# Minibinder mutations against a carboxypeptidase regulatory-like domain

The target was a carboxypeptidase regulatory-like domain-containing protein from Planctomycetota.

Target sequence: MVTVKGVVKAGGKPVPHCKVGLFPDVEGFDPSKHGYGFGMTNDKGEFEIQHPNGTKGIFPGTYKVTFVAWVDSKGKAIPPETKPSEVPGGVKNLLPSKYEALSDTPERLTVSKEGAEANFDLSTQ

Starting binder: QFFHSSYGSMDKEFEHEMKEFERVAKENGVSEKKLKKFFKKLDLDYEEFLKKIEDMPNAALMVLEFVLILLKMYFAQ

The two are predicted to dock like this:
Amino acid sequence: MVTVKGVVKAGGKPVPHCKVGLFPDVEGFDPSKHGYGFGMTNDKGEFEIQHPNGTKGIFPGTYKVTFVAWVDSKGKAIPPETKPSEVPGGVKNLLPSKYEALSDTPERLTVSKEGAEANFDLSTQ
Amino acid sequence: QFFHSSYGSMDKEFEHEMKEFERVAKENGVSEKKLKKFFKKLDLDYEEFLKKIEDMPNAALMVLEFVLILLKMYFAQ
């Protein structure tokens, strides 16, 4: 397991509370052979990848990278402790929908045995 | 419908993901036994995961959605 940290920006601006997903870029997913992990960005757009069990790090490999950033009706990021069903006016995704879909995301990351510094600057359209 | 009792109190985004999960499971013959085995492969406890689905904050929903994508990658391919 190696460390993966980075920053998510969109149009040059940090994206707070962005859900970042790393899915193995393989045919025939096997959890015993392939890595997988996710993170959520802080107020500065910074994240660190962890396993769903909470362990930090991920296996080396090549990944498709997904991004989702929910905002309220005023465009404010949804805090991690907030239930989306309780947000007045509902939630919407700040980011273009292609980044949310595993099949459509153009973003890739190669993680070496030394880890990776995973910095992204996403399109706003 | 091994997730049916959980739907009545769920966020609409979560409800949508759970319906997609059930569709994928049905199309691929995924039993509860297969799900428990898959969760063990992910080093996760299936029953503890299900306990969290009734009243999820944004952070917990992120984990659920991530795991549901992994499930789809595993069983729908």
């Amino acid at each position: 397991m190696v460390t993966v940290k980075g920053v998510v920006k969109a149009g040059g601006k940090p994206v707070p509370h962005c859900k970042v997903g790393l899915f193995p870029d393989v045919e025939g997913f096997d959890p015993s052979k392939h890595g997988y992990g996710f993170g959520m960005t802080n107020d500065k757009g910074e994240f660190e990848i962890q396993h769903p069990n909470g362990t930090k790090g991920i296996f080396p490999g090549t990944y498709k990278v997904t991004f989702v950033a929910w905002v309220d009706s005023k465009g404010k990021a949804i805090p991690p402790e907030t239930k989306p069903s309780e947000v007045p006016g509902g939630v919407k995704n700040l980011l273009p929908s292609k980044y949310e879909a595993l099949s459509d995301t153009p973003e890739r990351l190669t993680v070496s045995k030394e880890g990776a510094e995973a910095n992204f600057d996403l399109s706003t359209q | 419908q091994f997730f049916h009792s959980s739907y009545g109190s769920m966020d609409k985004e979560f409800e949508h993901e759970m319906k997609e999960f059930e569709r994928v499971a049905k199309e691929n013959g995924v039993s509860e036994k297969k799900l428990k085995k898959f969760f063990k492969k992910l080093d996760l406890d299936y029953e503890e995961f299900l306990k969290k689905i009734e009243d999820m904050p944004n952070a917990a929903l992120m984990v659920l959605e991530f795991v549901l994508i992994l499930l789809k990658m595993y069983f729908a391919q």

All structures and outcomes here were computed predictions, not laboratory measurements.

## Trial 1: E65P

E65P, in binder helix 5, left predicted binding about the same and was not kept. The glutamate had only grazed target K19 and W70, and proline made no steady contact, so there was probably little to lose.

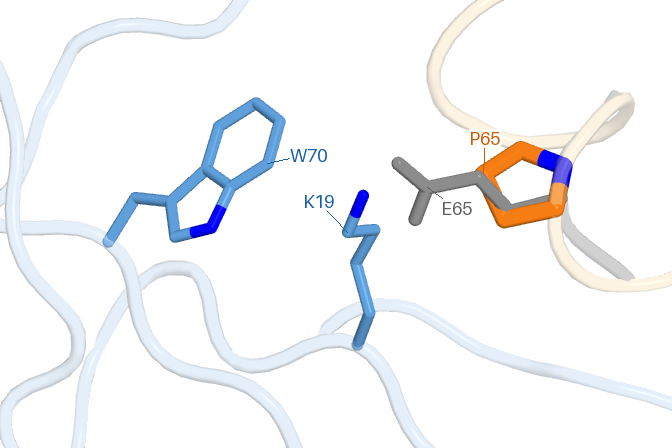
E65P near target K19 and W70, with the old side chain gray, the new one orange and target residues blue. In every panel, a dashed line is a polar contact in that particular model; some don't hold up in repeat predictions, and the text doesn't count them.

## Trial 2: P57T

With the loop mutation P57T, predicted binding was stronger, and this design became the baseline. Threonine lay against target E81 as proline had. Binder L61 gained contact with target P84, but had also done so in trial 1, so the contacts did not explain the gain.

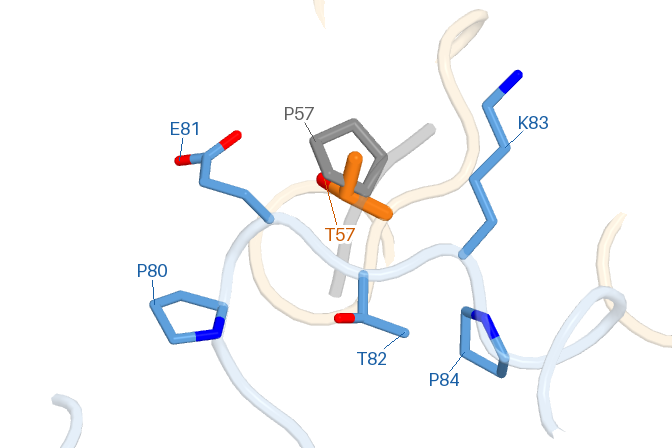
P57T beside the target stretch from P80 to P84.

## Trial 3: L44I/F66E

L44I/F66E was computed to be unfavorable and was dropped. In helix 5, binder F66 had covered target G21, F23, Y36, G37, F38 and P52, whereas glutamate reached only F38. A charge probably suited this largely nonpolar patch poorly, although the loop mutation L44I also lost contact with target N53.

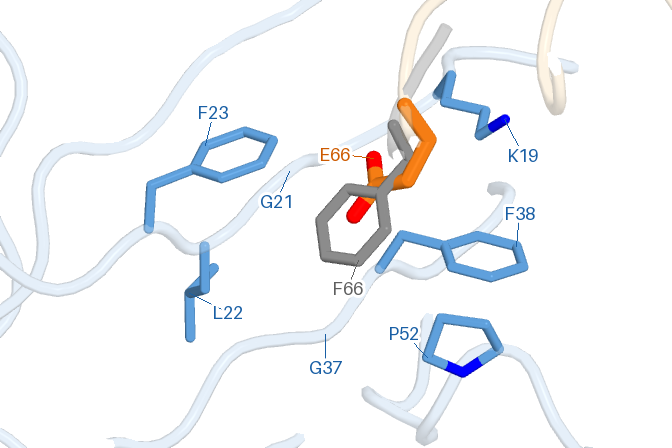
F66E among target G21, F23, G37, F38 and P52.

## Trial 4: F66P/I69E

F66P/I69E, both in helix 5, weakened predicted binding, so the baseline stood. Proline retained only target F23 and F38, while binder E69 placed a carboxylate against nonpolar target F23 and L102. Either change could have been responsible.

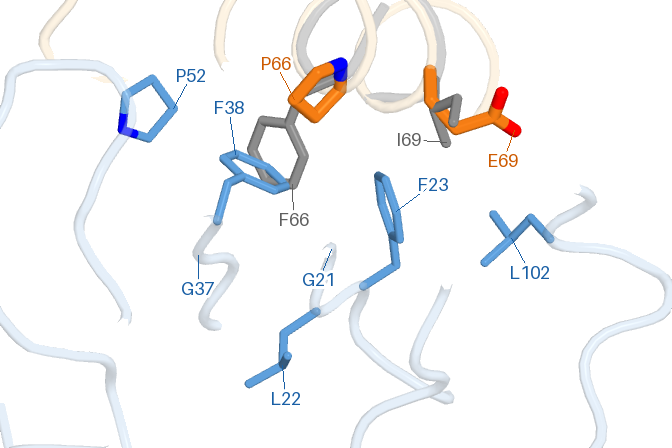
F66P/I69E with target F23, F38, P52 and L102.

## Trial 5: M56Q/V63L

M56Q/V63L was computed to be favorable and joined P57T in the baseline. In helix 5, leucine kept valine's contact with target F38 and also reached P52, plausibly filling nonpolar space better. Binder loop residue 56 only brushed the target before and after. Elsewhere, binder E13 met target W70, and binder T57 gained a hydrogen bond to the target P80 backbone. Neither mutation was tested alone here.

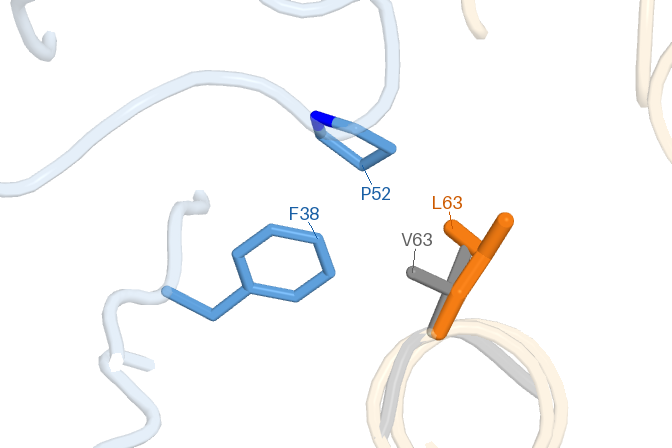
V63L with target F38 and P52.

## Trial 6: T57S/F66P

Predicted binding was far weaker with T57S/F66P, which was discarded. Serine preserved the loop's hydrogen bond to target P80 but lost contact with T82. Proline gave up target Y36, G37 and P52, making it the likelier cause.

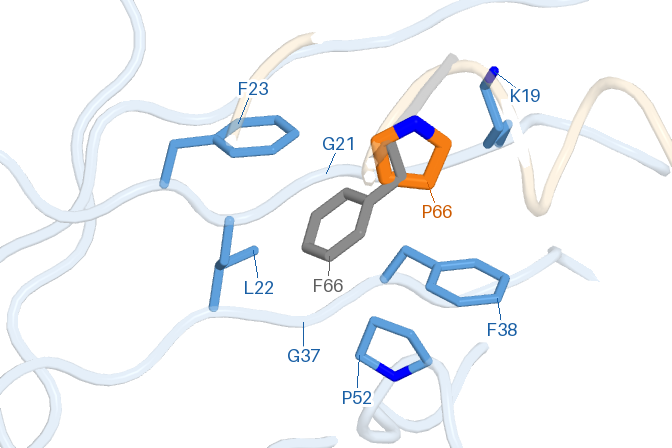
F66P facing target F23, G37, F38 and P52.

## Trial 7: D43T

D43T made no appreciable difference to predicted binding and was not adopted. This binder loop residue still hydrogen-bonded to target N53, now through its backbone, suggesting that the carboxylate was dispensable.

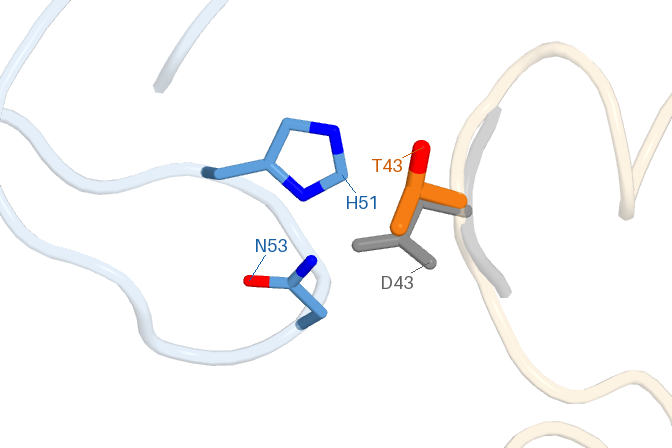
D43T next to target H51 and N53.

## Trial 8: F66P

F66P alone was computed to be strongly unfavorable and was rejected. Contacts with target Y36, G37 and P52 disappeared again, as did binder T57's hydrogen bond to target P80. Proline may have strained helix 5, but glutamate had also covered less of the patch, so the missing aromatic ring was a plausible common cause.

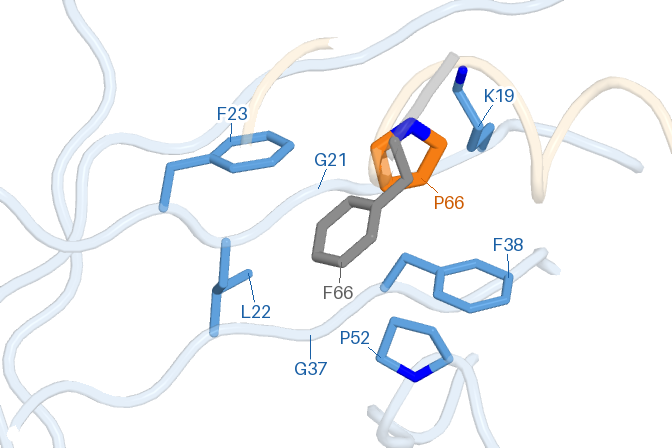
F66P with target K19, F23, G37, F38 and P52.

## Trial 9: K41F

K41F, in helix 3, was computed to be neutral, leaving the baseline unchanged. Lysine and phenylalanine both rested against target P31, and the ring found no additional partner.

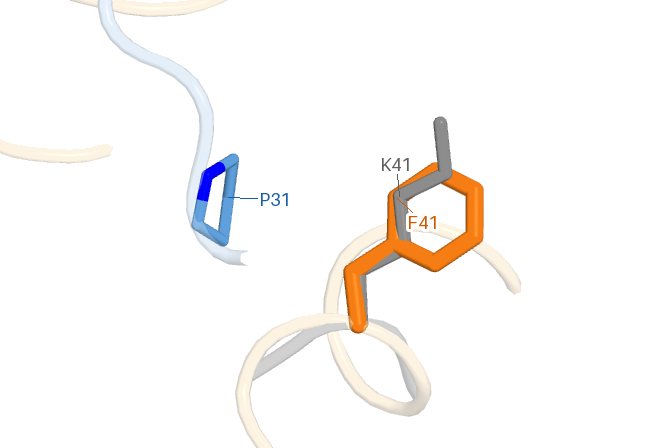
K41F beside target P31.

## Trial 10: L42A/N58M

L42A/N58M gave weaker predicted binding and was set aside. In helix 3, alanine lost leucine's packing against target Y36, though its backbone gained a hydrogen bond there. In helix 5, methionine reached target P84 and V91 but gave up asparagine's hydrogen bonds to target K19 and the I78 backbone. The new contacts apparently did not cover the losses, but the two mutations' effects could not be separated.

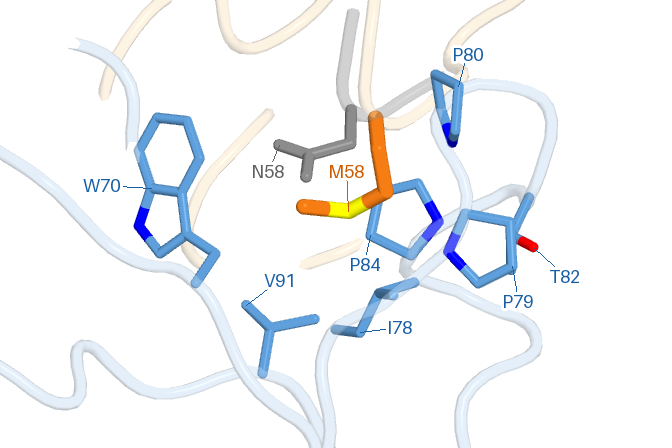
N58M among target W70, I78, P80, T82, P84 and V91.

## Trial 11: L44T/Y74D

L44T/Y74D made predicted binding much weaker and was not kept. Binder L44 had lain against target P52 and N53, and binder Y74, in helix 5, against target F29 and P31. Their smaller, more polar replacements hardly reached the target, and the binder shifted position. One or both probably served as an anchor.

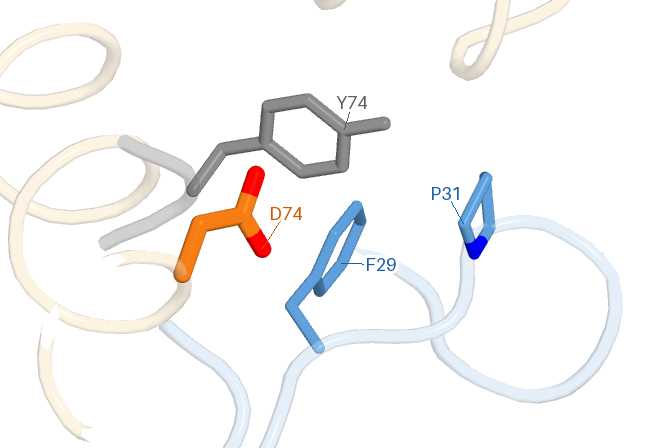
Y74D near target F29 and P31.

## Trial 12: E13L/L44S

E13L/L44S was computed to be highly unfavorable, and the baseline remained. Leucine in helix 2 lost glutamate's contacts with target W70 and P84, and serine lost the loop's hold on target P52 and N53. The binder moved, separating its D11 from target P84 and S85. This second shift with a small polar residue at 44 implicated that position without isolating it.

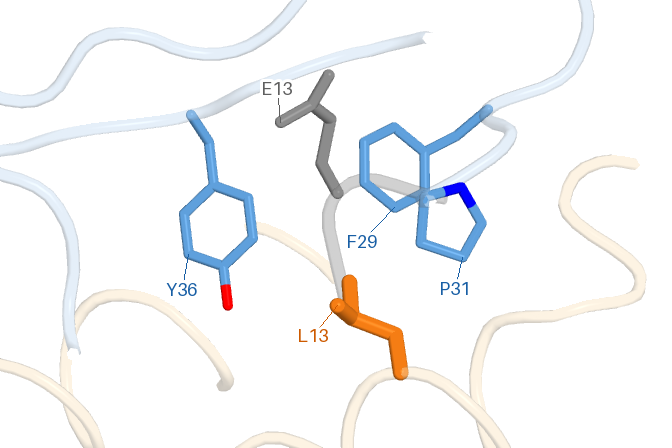
E13L, with the old binder overlaid on the new pose and target F29, P31 and Y36 drawn.

## Trial 13: M62Y/F66K

With M62Y/F66K in helix 5, predicted binding weakened, and the pair was dropped. Tyrosine kept methionine's contacts with target K19, F38 and M40 and added hydrogen bonds to the target backbone at V20 and G39. Lysine touched only target F38. Losing the ring at 66 probably outweighed any benefit, although tyrosine's own effect remained unknown.

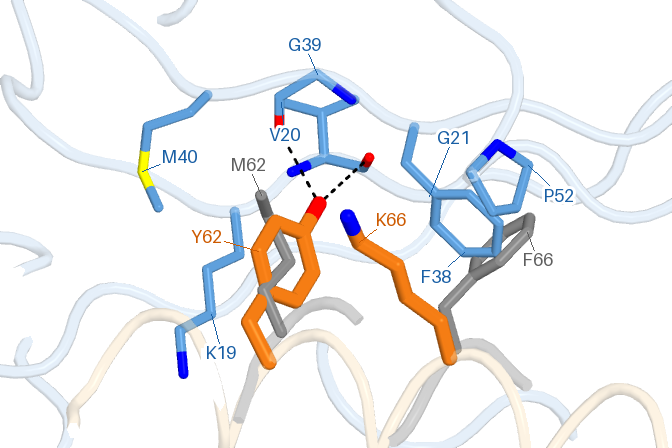
M62Y/F66K with target K19, V20, F38, G39, M40 and P52.

## Trial 14: E13I/N58T

E13I/N58T left predicted binding essentially level and was not carried forward. Isoleucine still touched target W70. Threonine kept the backbone hydrogen bonds with target P80 and T82, and traded asparagine's bonds to target K19 and I78 for one to the P79 backbone. Binder D11 lost its contacts while the binder's N-terminus gained some, so the changes may have balanced out.

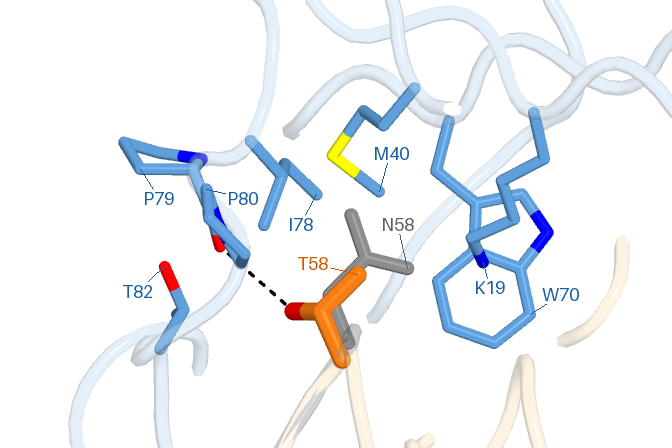
N58T amid target K19, W70, I78, P79, P80 and T82.

## Trial 15: L70F

L70F, in helix 5, was computed to be unfavorable and was rejected. Phenylalanine met target F23, F29 and Y36 just as leucine had, but binder D11 and T57 lost hydrogen bonds to target S85 and P80, respectively. The larger ring may have disturbed how the helix sat.

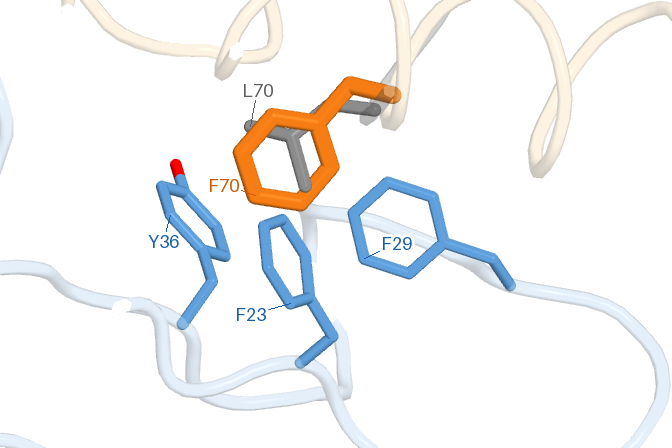
L70F against target F23, F29 and Y36.

## Trial 16: Q1S/Q56M

Predicted binding held steady with Q1S/Q56M, which was not adopted. Binder residue 1 had no lasting target contact, and residue 56 only skimmed target K83 and P84 in either form. Since restoring methionine seemed to cost little, V63L probably accounted for the gain in trial 5.

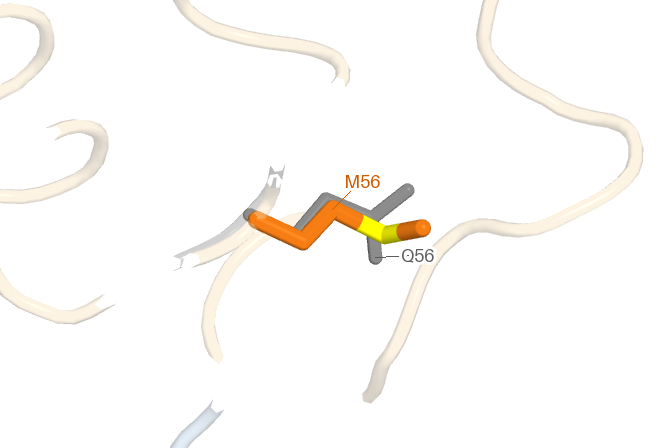
Q56M, with no target residue near enough to be drawn.

## P57T/M56Q/V63L and what the target wants

The best design carried M56Q/P57T/V63L. Its predicted binding was far stronger than the starting binder's, and its interface was modelled with confidence.

Final binder: QFFHSSYGSMDKEFEHEMKEFERVAKENGVSEKKLKKFFKKLDLDYEEFLKKIEDQTNAALMLLEFVLILLKMYFAQ

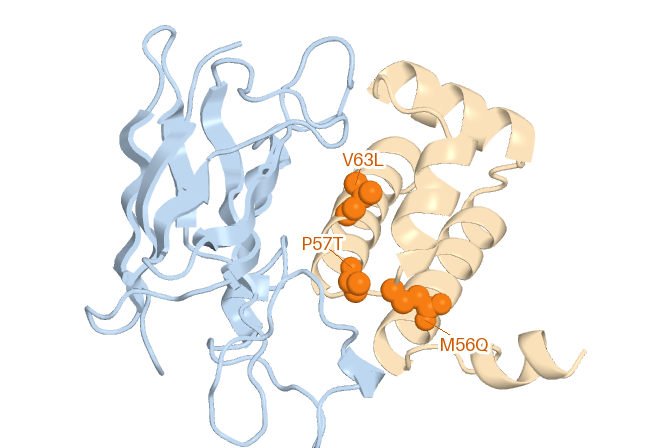
The final complex, with the target pale blue, the binder pale orange and the M56Q/P57T/V63L side chains as orange spheres.

The predictions favored a nonpolar face on binder helix 5, laid across target F23, F29, Y36, F38 and P52. Phenylalanine at binder position 66 had the clearest support, since every design with proline or a charge there fared worse. Size also appeared to matter: leucine was preferred to phenylalanine at 70, and probably to valine at 63. Binder M62, I69, M73 and Y74 completed this face but were never mutated alone.

Around that core, the predictions favored threonine over proline at binder position 57, beside backbone hydrogen bonds from binder residues 58 and 59 to the target's P80–T82 loop. Paired mutations suggested keeping leucine at binder positions 42 and 44, and avoiding small polar residues at 44 and 74. The mutations tried at binder positions 1, 41, 43, 56 and 65 appeared to matter little to predicted binding.